The target is a polysaccharide pyruvyl transferase family protein from an uncultured Helicobacter species.

Target sequence: MDYKSSGYGRLLESMPSKRYKVGIIPHIDELTHPTFPTIAGAIGGSVLISPSDEPMHVLEMIASCESILSSAMHGLIIADGMGIPNKRILVCGSMYAQNRKFEDYYSVYGISPKILDVRGKDLSSYDWAEVAESITRDYAIPSDKVRSIKQELLECFPF

Starting minibinder: MNLAEFLAVLLLFIKDKKLRKELKSILKELKKEGPGKKPSKKLKKRIEKFIKKFNKEAKKAFRDN

Predicted starting complex, target first:
Amino acid sequence: MDYKSSGYGRLLESMPSKRYKVGIIPHIDELTHPTFPTIAGAIGGSVLISPSDEPMHVLEMIASCESILSSAMHGLIIADGMGIPNKRILVCGSMYAQNRKFEDYYSVYGISPKILDVRGKDLSSYDWAEVAESITRDYAIPSDKVRSIKQELLECFPF
Amino acid sequence: MNLAEFLAVLLLFIKDKKLRKELKSILKELKKEGPGKKPSKKLKKRIEKFIKKFNKEAKKAFRDN
């Protein structure tokens, strides 16, 4: 395989295989927040995905993950569009202040998903292997609504 | 997930009419060539050109969120 080939030729030859258990996505304003590398170090098989990377690379990385833990709203939306279980992580008050835009997004599907709120918490007190498994277990969008999201995307372009 | 389904996710982030129209056209051509098949050489080059333009436009959108 030739990951070094120019552009996105590899993607056009085959879709990404699942390589990571959890993709961890900070918000663009959280790129240096130490919570994210700490959690990545605690979850075996995880990867940090920087939202400042090239957009197609971010999408490719998300597609390579079995589940997504994201502070960034775009990470949650992309994962939903790909049918990948995902959970919001809340690490700081400035992201809590943006809570309404997350609520507005989920109201389209009539849900209020669980949030991993680690503000003010001792990260070493978590069972991170269990937290990682909870992402899929707690994923609140029913399978028929996940199918509907995918169908809406596809029906704009019937195949 | 096949290539067409992956590219369709990009519609979540494109507001520019010209870029949306080009993506929709690419998706239509992928259907005509056959679902699940590798794109033809001509369509592959078209997709690569689209991706470069998408990366430039979407980078501004990602920075604003």

Every structure and change in binding described here comes from computation, not from experiment.

## Round 1: A8G

A8, in the binder's first helix, has no steady contact with the target. Replacing it with glycine is predicted to leave binding about the same. G8 only grazes the target's L153 and L154, so the missing methyl group probably contributes little. The starting design remains the parent sequence.

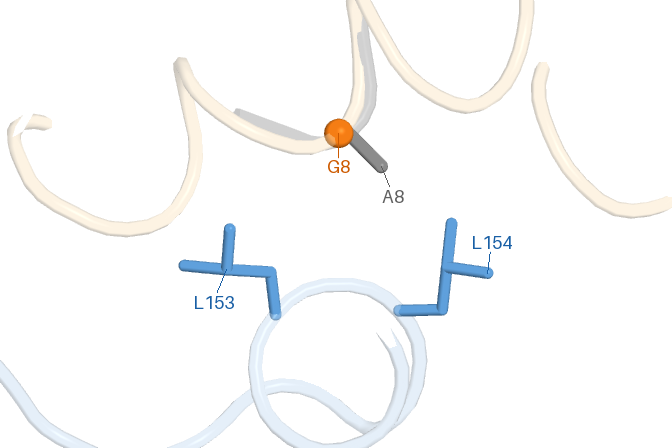
A8G near target L153 and L154, with the old side chain in gray, the new one in orange and target residues in blue. Each close-up shows one of several predicted models, with close polar atoms joined by dashes; the text goes by what most predictions agree on, which may be fewer bonds.

## Round 2: K24V, P39L, A58W

K24 in helix 2 has no lasting target contact, the loop residue P39 brushes target L12, and A58 in helix 3 rests against target P55. Together, the substitutions are predicted to destabilize the complex severely, and no reliable binding mode emerges. Tryptophan may be too bulky beside P55, though any of the three could be responsible.

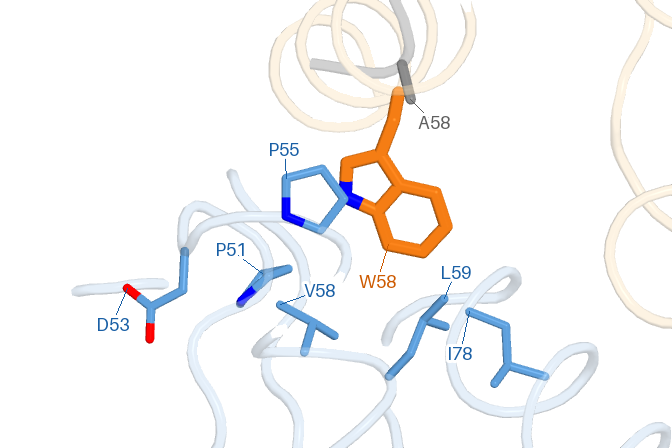
A58W with target P55, V58, L59 and I78.

## Round 3: A8S, K38P, E48L

A8 makes no steady contact, the binder's loop residue K38 leans on target E13, and E48 in helix 3 lies against target L12. This combination is predicted to improve binding greatly, and it becomes the parent sequence.

S8 hydrogen-bonds to target K150, L48 meets target Y8 as well as L12, and P38 only skims target L12 and E13. Binder N55 loses its hydrogen bond to Y8. Leucine plausibly suits this greasy patch better than a charged glutamate, and proline may stiffen the loop, but their contributions cannot be separated from the serine's.

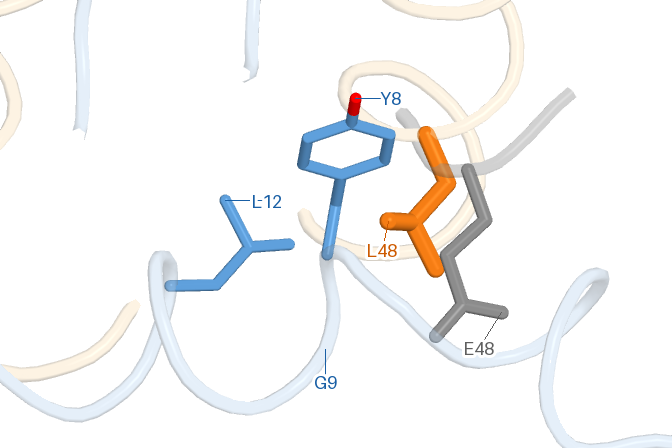
E48L beside target Y8, G9 and L12.

## Round 4: V9S, P39Y, F62H

V9 in helix 1 nestles against target I78, G81 and M82. Binder P39 touches target L12, and F62 in helix 3 contacts target P55 and H74. The predicted result is a large loss of stability, with no dependable placement of the binder. Making both V9 and F62 more polar may weaken hydrophobic packing, although the loop substitution could also matter.

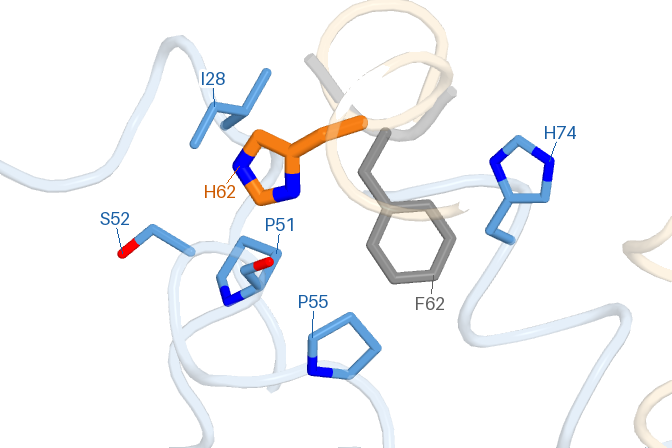
F62H among target I28, P51, P55 and H74.

## Round 5: L12I

The binder's own L12, in helix 1, contacts target I77 and K150. Isoleucine here makes little difference to predicted binding, so the parent stays. I12 keeps I77 and exchanges K150 for target L153, while neighboring contacts shift in both directions. The two similarly sized hydrophobic residues appear interchangeable here.

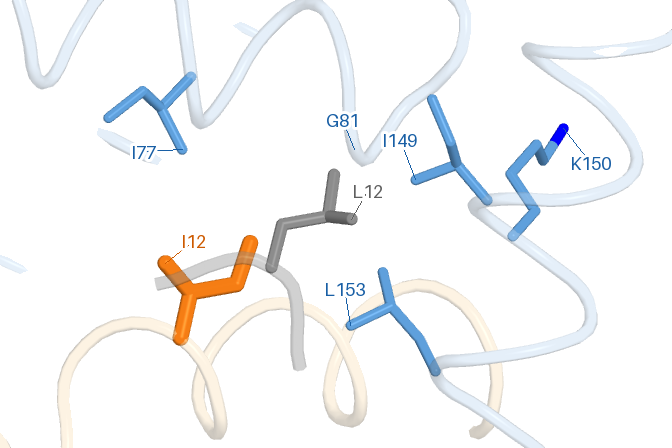
L12I with target I77, K150 and L153.

## Round 6: L10V, K17Y, K44Q

Binder L10 in helix 1 touches target L59, and K17 in helix 2 has no steady partner. K44 in helix 3 lies along target L12 and forms a salt bridge with target E13.

The complex is predicted to be about as stable as before, and the parent is kept. V10 reaches target M56 and L59, Y17 finds no partner, and Q44 retains L12 without the salt bridge. That charge pair seems dispensable, unless another substitution offsets its loss.

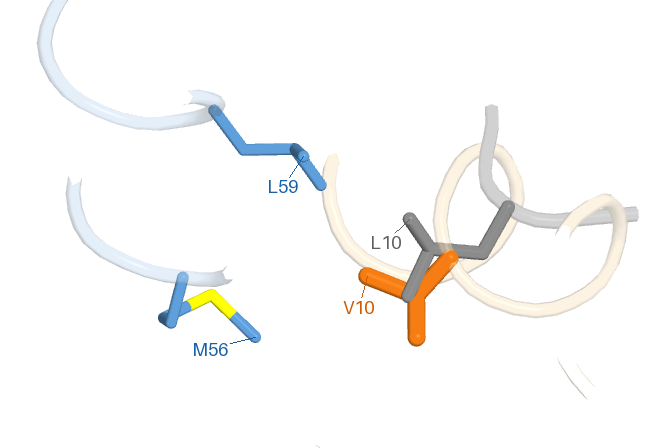
L10V next to target M56 and L59.

## Round 7: L3F, L48A, I51L

L3 in helix 1 contacts target L12 and M15. In helix 3, L48 covers target Y8 and L12, and I51 meets target Y8 and M56. The trio is predicted to impair binding sharply, leaving the binder's position uncertain. All three new residues are hydrophobic, which suggests that size and shape matter too: alanine, for instance, cannot fill a leucine's space.

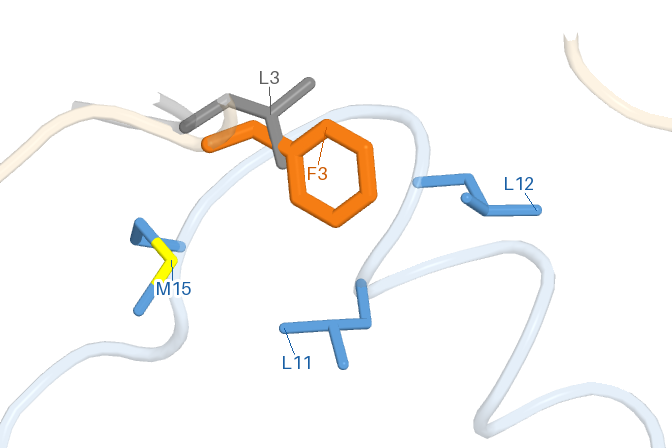
L3F with target L11, L12 and M15.

## Round 8: L12A, L27F, N55I

Binder L12 sits against target I77 and K150, and L27 in helix 2 grazes target L154. N55 in helix 3 touches target E54 and P55 and hydrogen-bonds to the backbone of target M56.

These substitutions are predicted to destabilize the complex greatly, and the model settles on no convincing arrangement. Isoleucine's side chain cannot make the asparagine's hydrogen bond, which is one possible cause among the three changes.

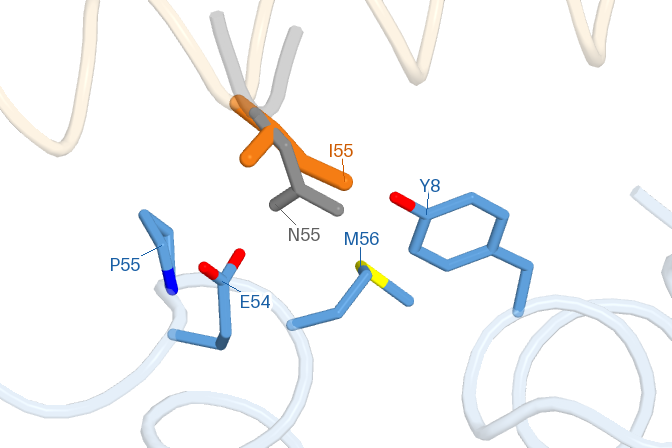
N55I near target Y8, E54, P55 and M56.

## Round 9: L27A

Binder L27, with its light touch on target L154, now changes alone. Alanine is predicted to impair binding. A27 has no steady target contact, and binder F13 loses target I77. So marginal a contact hardly explains the cost; the leucine may instead help hold the binder's helices in place.

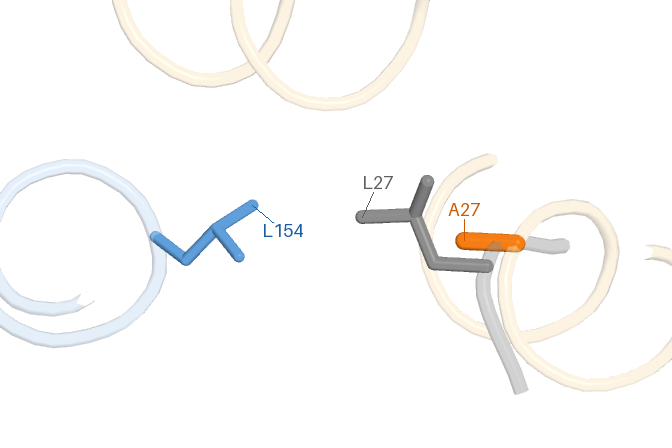
L27A and target L154.

## Round 10: F6Y, K17Y, A58K

F6 in helix 1 is surrounded by target L11, M15, M56, L59, A63 and M82. Binder K17 has no steady contact, and A58 rests on target P55.

The set is predicted to destabilize the complex. Y6 hydrogen-bonds to the backbone of target E60 but loses M56 and A63, K58 only brushes P55, and Y17 remains unengaged. A hydroxyl may fit poorly in the nonpolar pocket, or lysine may be too long for position 58.

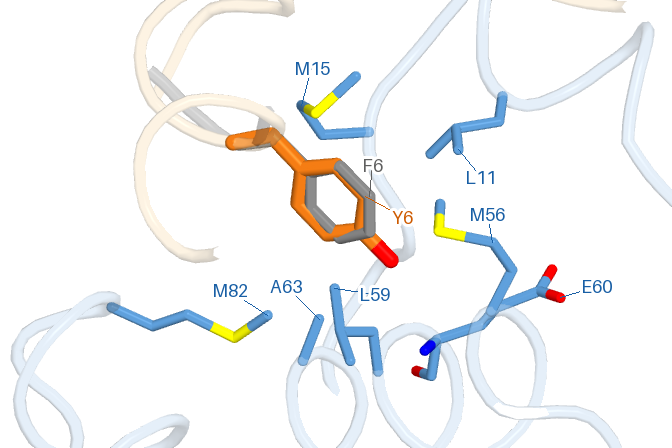
F6Y among target L11, M15, M56, L59, E60, A63 and M82.

## Round 11: F6W, S8E, F62N

Binder F6 fills that same pocket, S8 hydrogen-bonds to target K150, and F62 lies against target P55 and H74. Changing all three is predicted to impair binding heavily, and no trustworthy structure of the complex results. Tryptophan may overfill the pocket while asparagine gives up an aromatic surface. If glutamate gains anything from the nearby lysine, it is not enough.

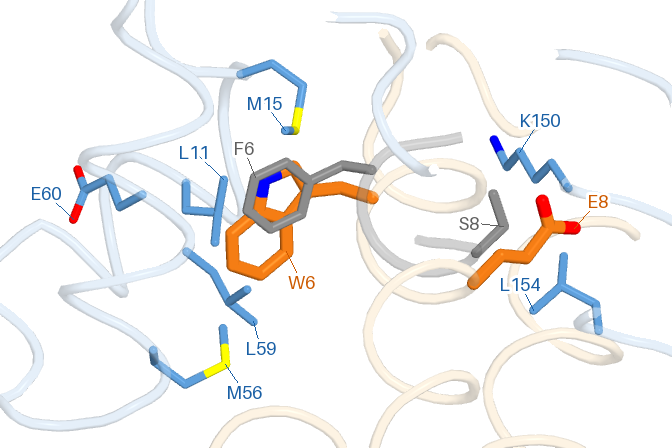
F6W and S8E with target residues including M15, M56, L59 and K150.

## Round 12: N55F

Binder N55 contacts target E54 and P55 and hydrogen-bonds to the M56 backbone. Phenylalanine alone is predicted to destabilize the complex drastically, with no well-defined binding mode. Like the isoleucine in round 8, it is bulkier than asparagine and has no side-chain hydrogen-bonding group. The site probably needs a compact polar residue.

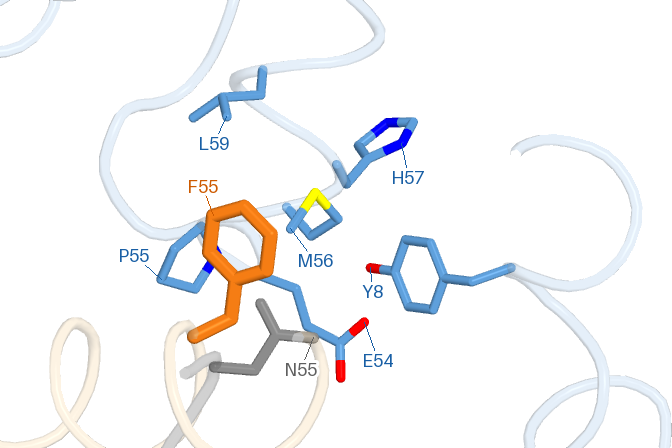
N55F overlaid on the parent's pose, near target Y8, E54, P55 and M56.

## Round 13: K24Y

In the current parent, binder K24 hydrogen-bonds to the backbone of target L153 and touches L154. With tyrosine, predicted binding is essentially unchanged, and the substitution is not kept. Y24 preserves the hydrogen bond and lies against target L153, L154 and F157. The wider contact brings no clear benefit, perhaps because this site is peripheral.

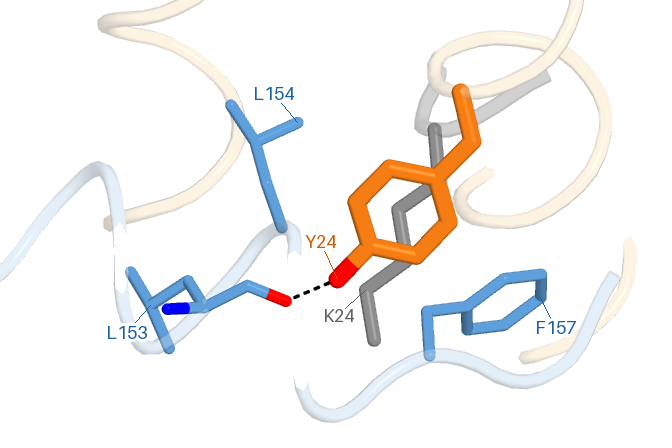
K24Y beside target L153, L154 and F157.

## Round 14: A58L

Binder A58 presents just a methyl group to target P55. Enlarging it to leucine is predicted to impair binding markedly. L58 still touches P55, and binder F62 gains target V58, L59 and I78, but binder V9, F13 and P39 lose target M82, I77 and L12, respectively. The extra bulk probably shifts the whole binder, a reading consistent with the tryptophan and lysine variants.

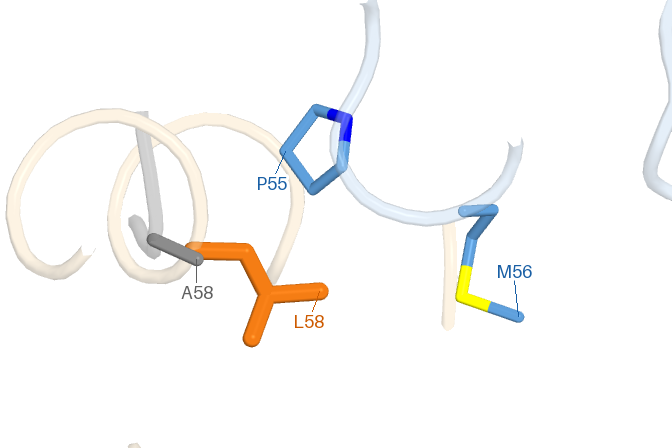
A58L with target P55 and M56.

## Round 15: F6R

Arginine replaces binder F6 in the pocket lined by target L11, M15, M56, L59, A63 and M82. A large destabilization is predicted. R6 leaves the pocket to hydrogen-bond with the backbone of target L11, E13 and S14 and touch P16. Binder L3 loses target M15, and K44 loses its salt bridge. The new polar bonds apparently cannot make up for an emptied hydrophobic pocket.

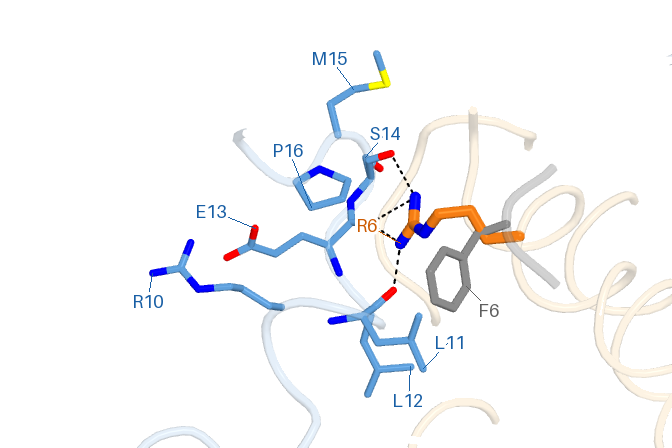
F6R near target L11, E13, S14, M15 and P16.

## Round 16: L3Y

Binder L3 lies against target L12 and M15. Tyrosine in its place is predicted to destabilize the complex substantially. Y3 keeps both contacts, adds target S14 and hydrogen-bonds to the backbone of target L12, E13 and S14, while binder F13 loses target I77. The contacts do not readily explain the penalty. An aromatic ring may simply fit badly, as it may have in round 7.

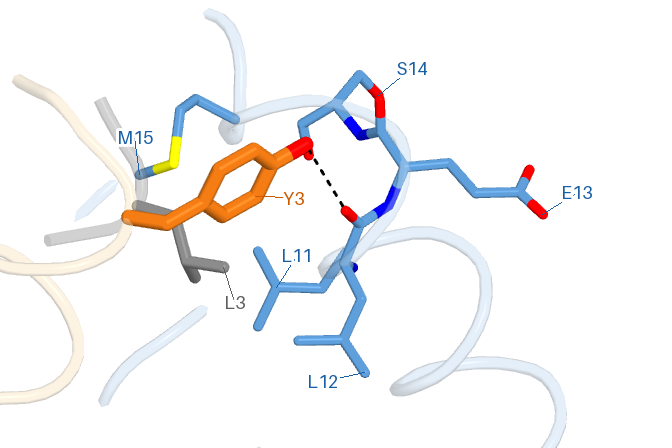
L3Y alongside target L12, E13, S14 and M15.

## Round 17: L12P

Binder L12, near the end of helix 1, contacts target I77 and K150. Proline here is predicted to stabilize the complex, and the variant becomes the parent sequence.

P12 meets different partners, target L154 and F159. Binder K24 gains a salt bridge with target E155, while binder L11 loses L154. Proline usually disrupts helices, but near a helix end it may reshape the backbone to suit the target's C-terminal segment. That would also explain why isoleucine, a simple side-chain swap, offers no such gain.

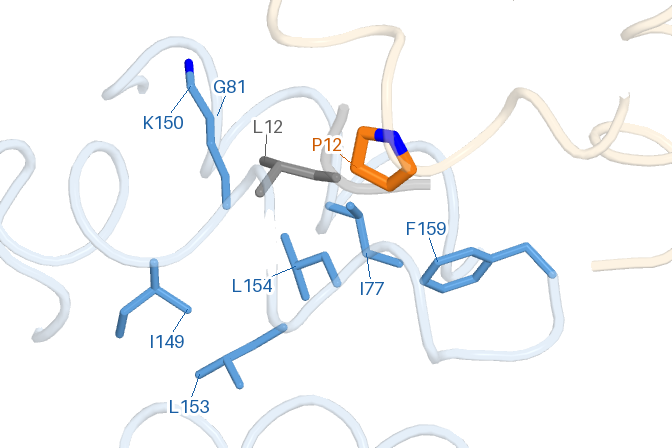
L12P with target I77, K150, L154 and F159.

## Round 18: L3E, P38H, F62Q

Binder L3 contacts target L12 and M15, and P38 skims target L12 and E13. F62 now touches target P55, V58, L59, H74 and I78, and its backbone hydrogen-bonds to H74.

The substitutions are predicted to impair binding severely, and the binder has no credible docked position. Putting polar side chains at two hydrophobic contact sites is a likely cause, though the loop change may contribute.

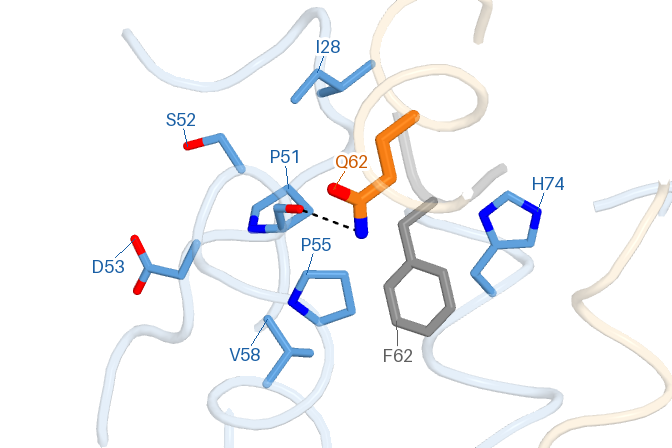
F62Q among target P55, V58 and H74.

## What the target wants

The best design is the one from round 17, carrying A8S, L12P, K38P and E48L. It is predicted to bind far better than the starting design, with a confidently modelled interface.

Final sequence: MNLAEFLSVLLPFIKDKKLRKELKSILKELKKEGPGKPPSKKLKKRILKFIKKFNKEAKKAFRDN

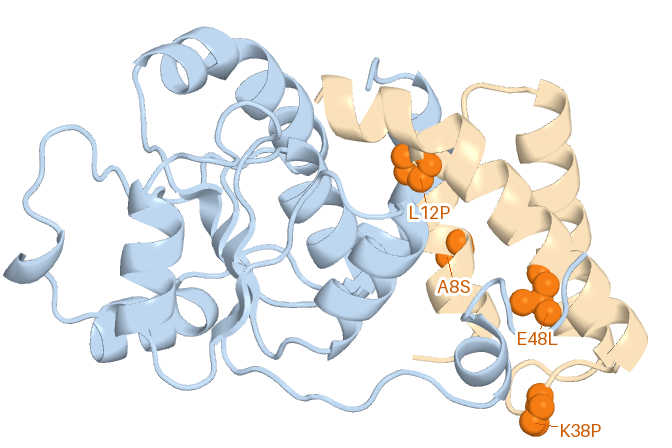
The final complex, with the target in pale blue, the binder in pale orange and side chains that differ from the start as orange spheres.

The predictions favor a closely fitted hydrophobic face on binder helices 1 and 3. Phenylalanine at position 6 fills the pocket around target M15, M56, L59 and M82, and leucine at 3 covers target L12 and M15. Binder V9 and F13 meet the helix bearing target I78, while L48 and I51 cover target Y8. F62 spans target P55 to H74, though it is only ever replaced alongside other residues.

Near target P55, the predictions favor a small alanine at binder position 58 and an asparagine at 55 to bond with the target backbone. They also favor proline at 12, facing target L154 and F159, and keeping leucine at 27. S8, P38 and L48 are supported as a group, while positions 10, 17, 24 and 44 appear to tolerate some change.

The changes to avoid are added bulk at 55 or 58, tyrosine at 3, and charge in the pocket at 6. In these models, extra contacts and hydrogen bonds do not compensate for disturbing the hydrophobic fit.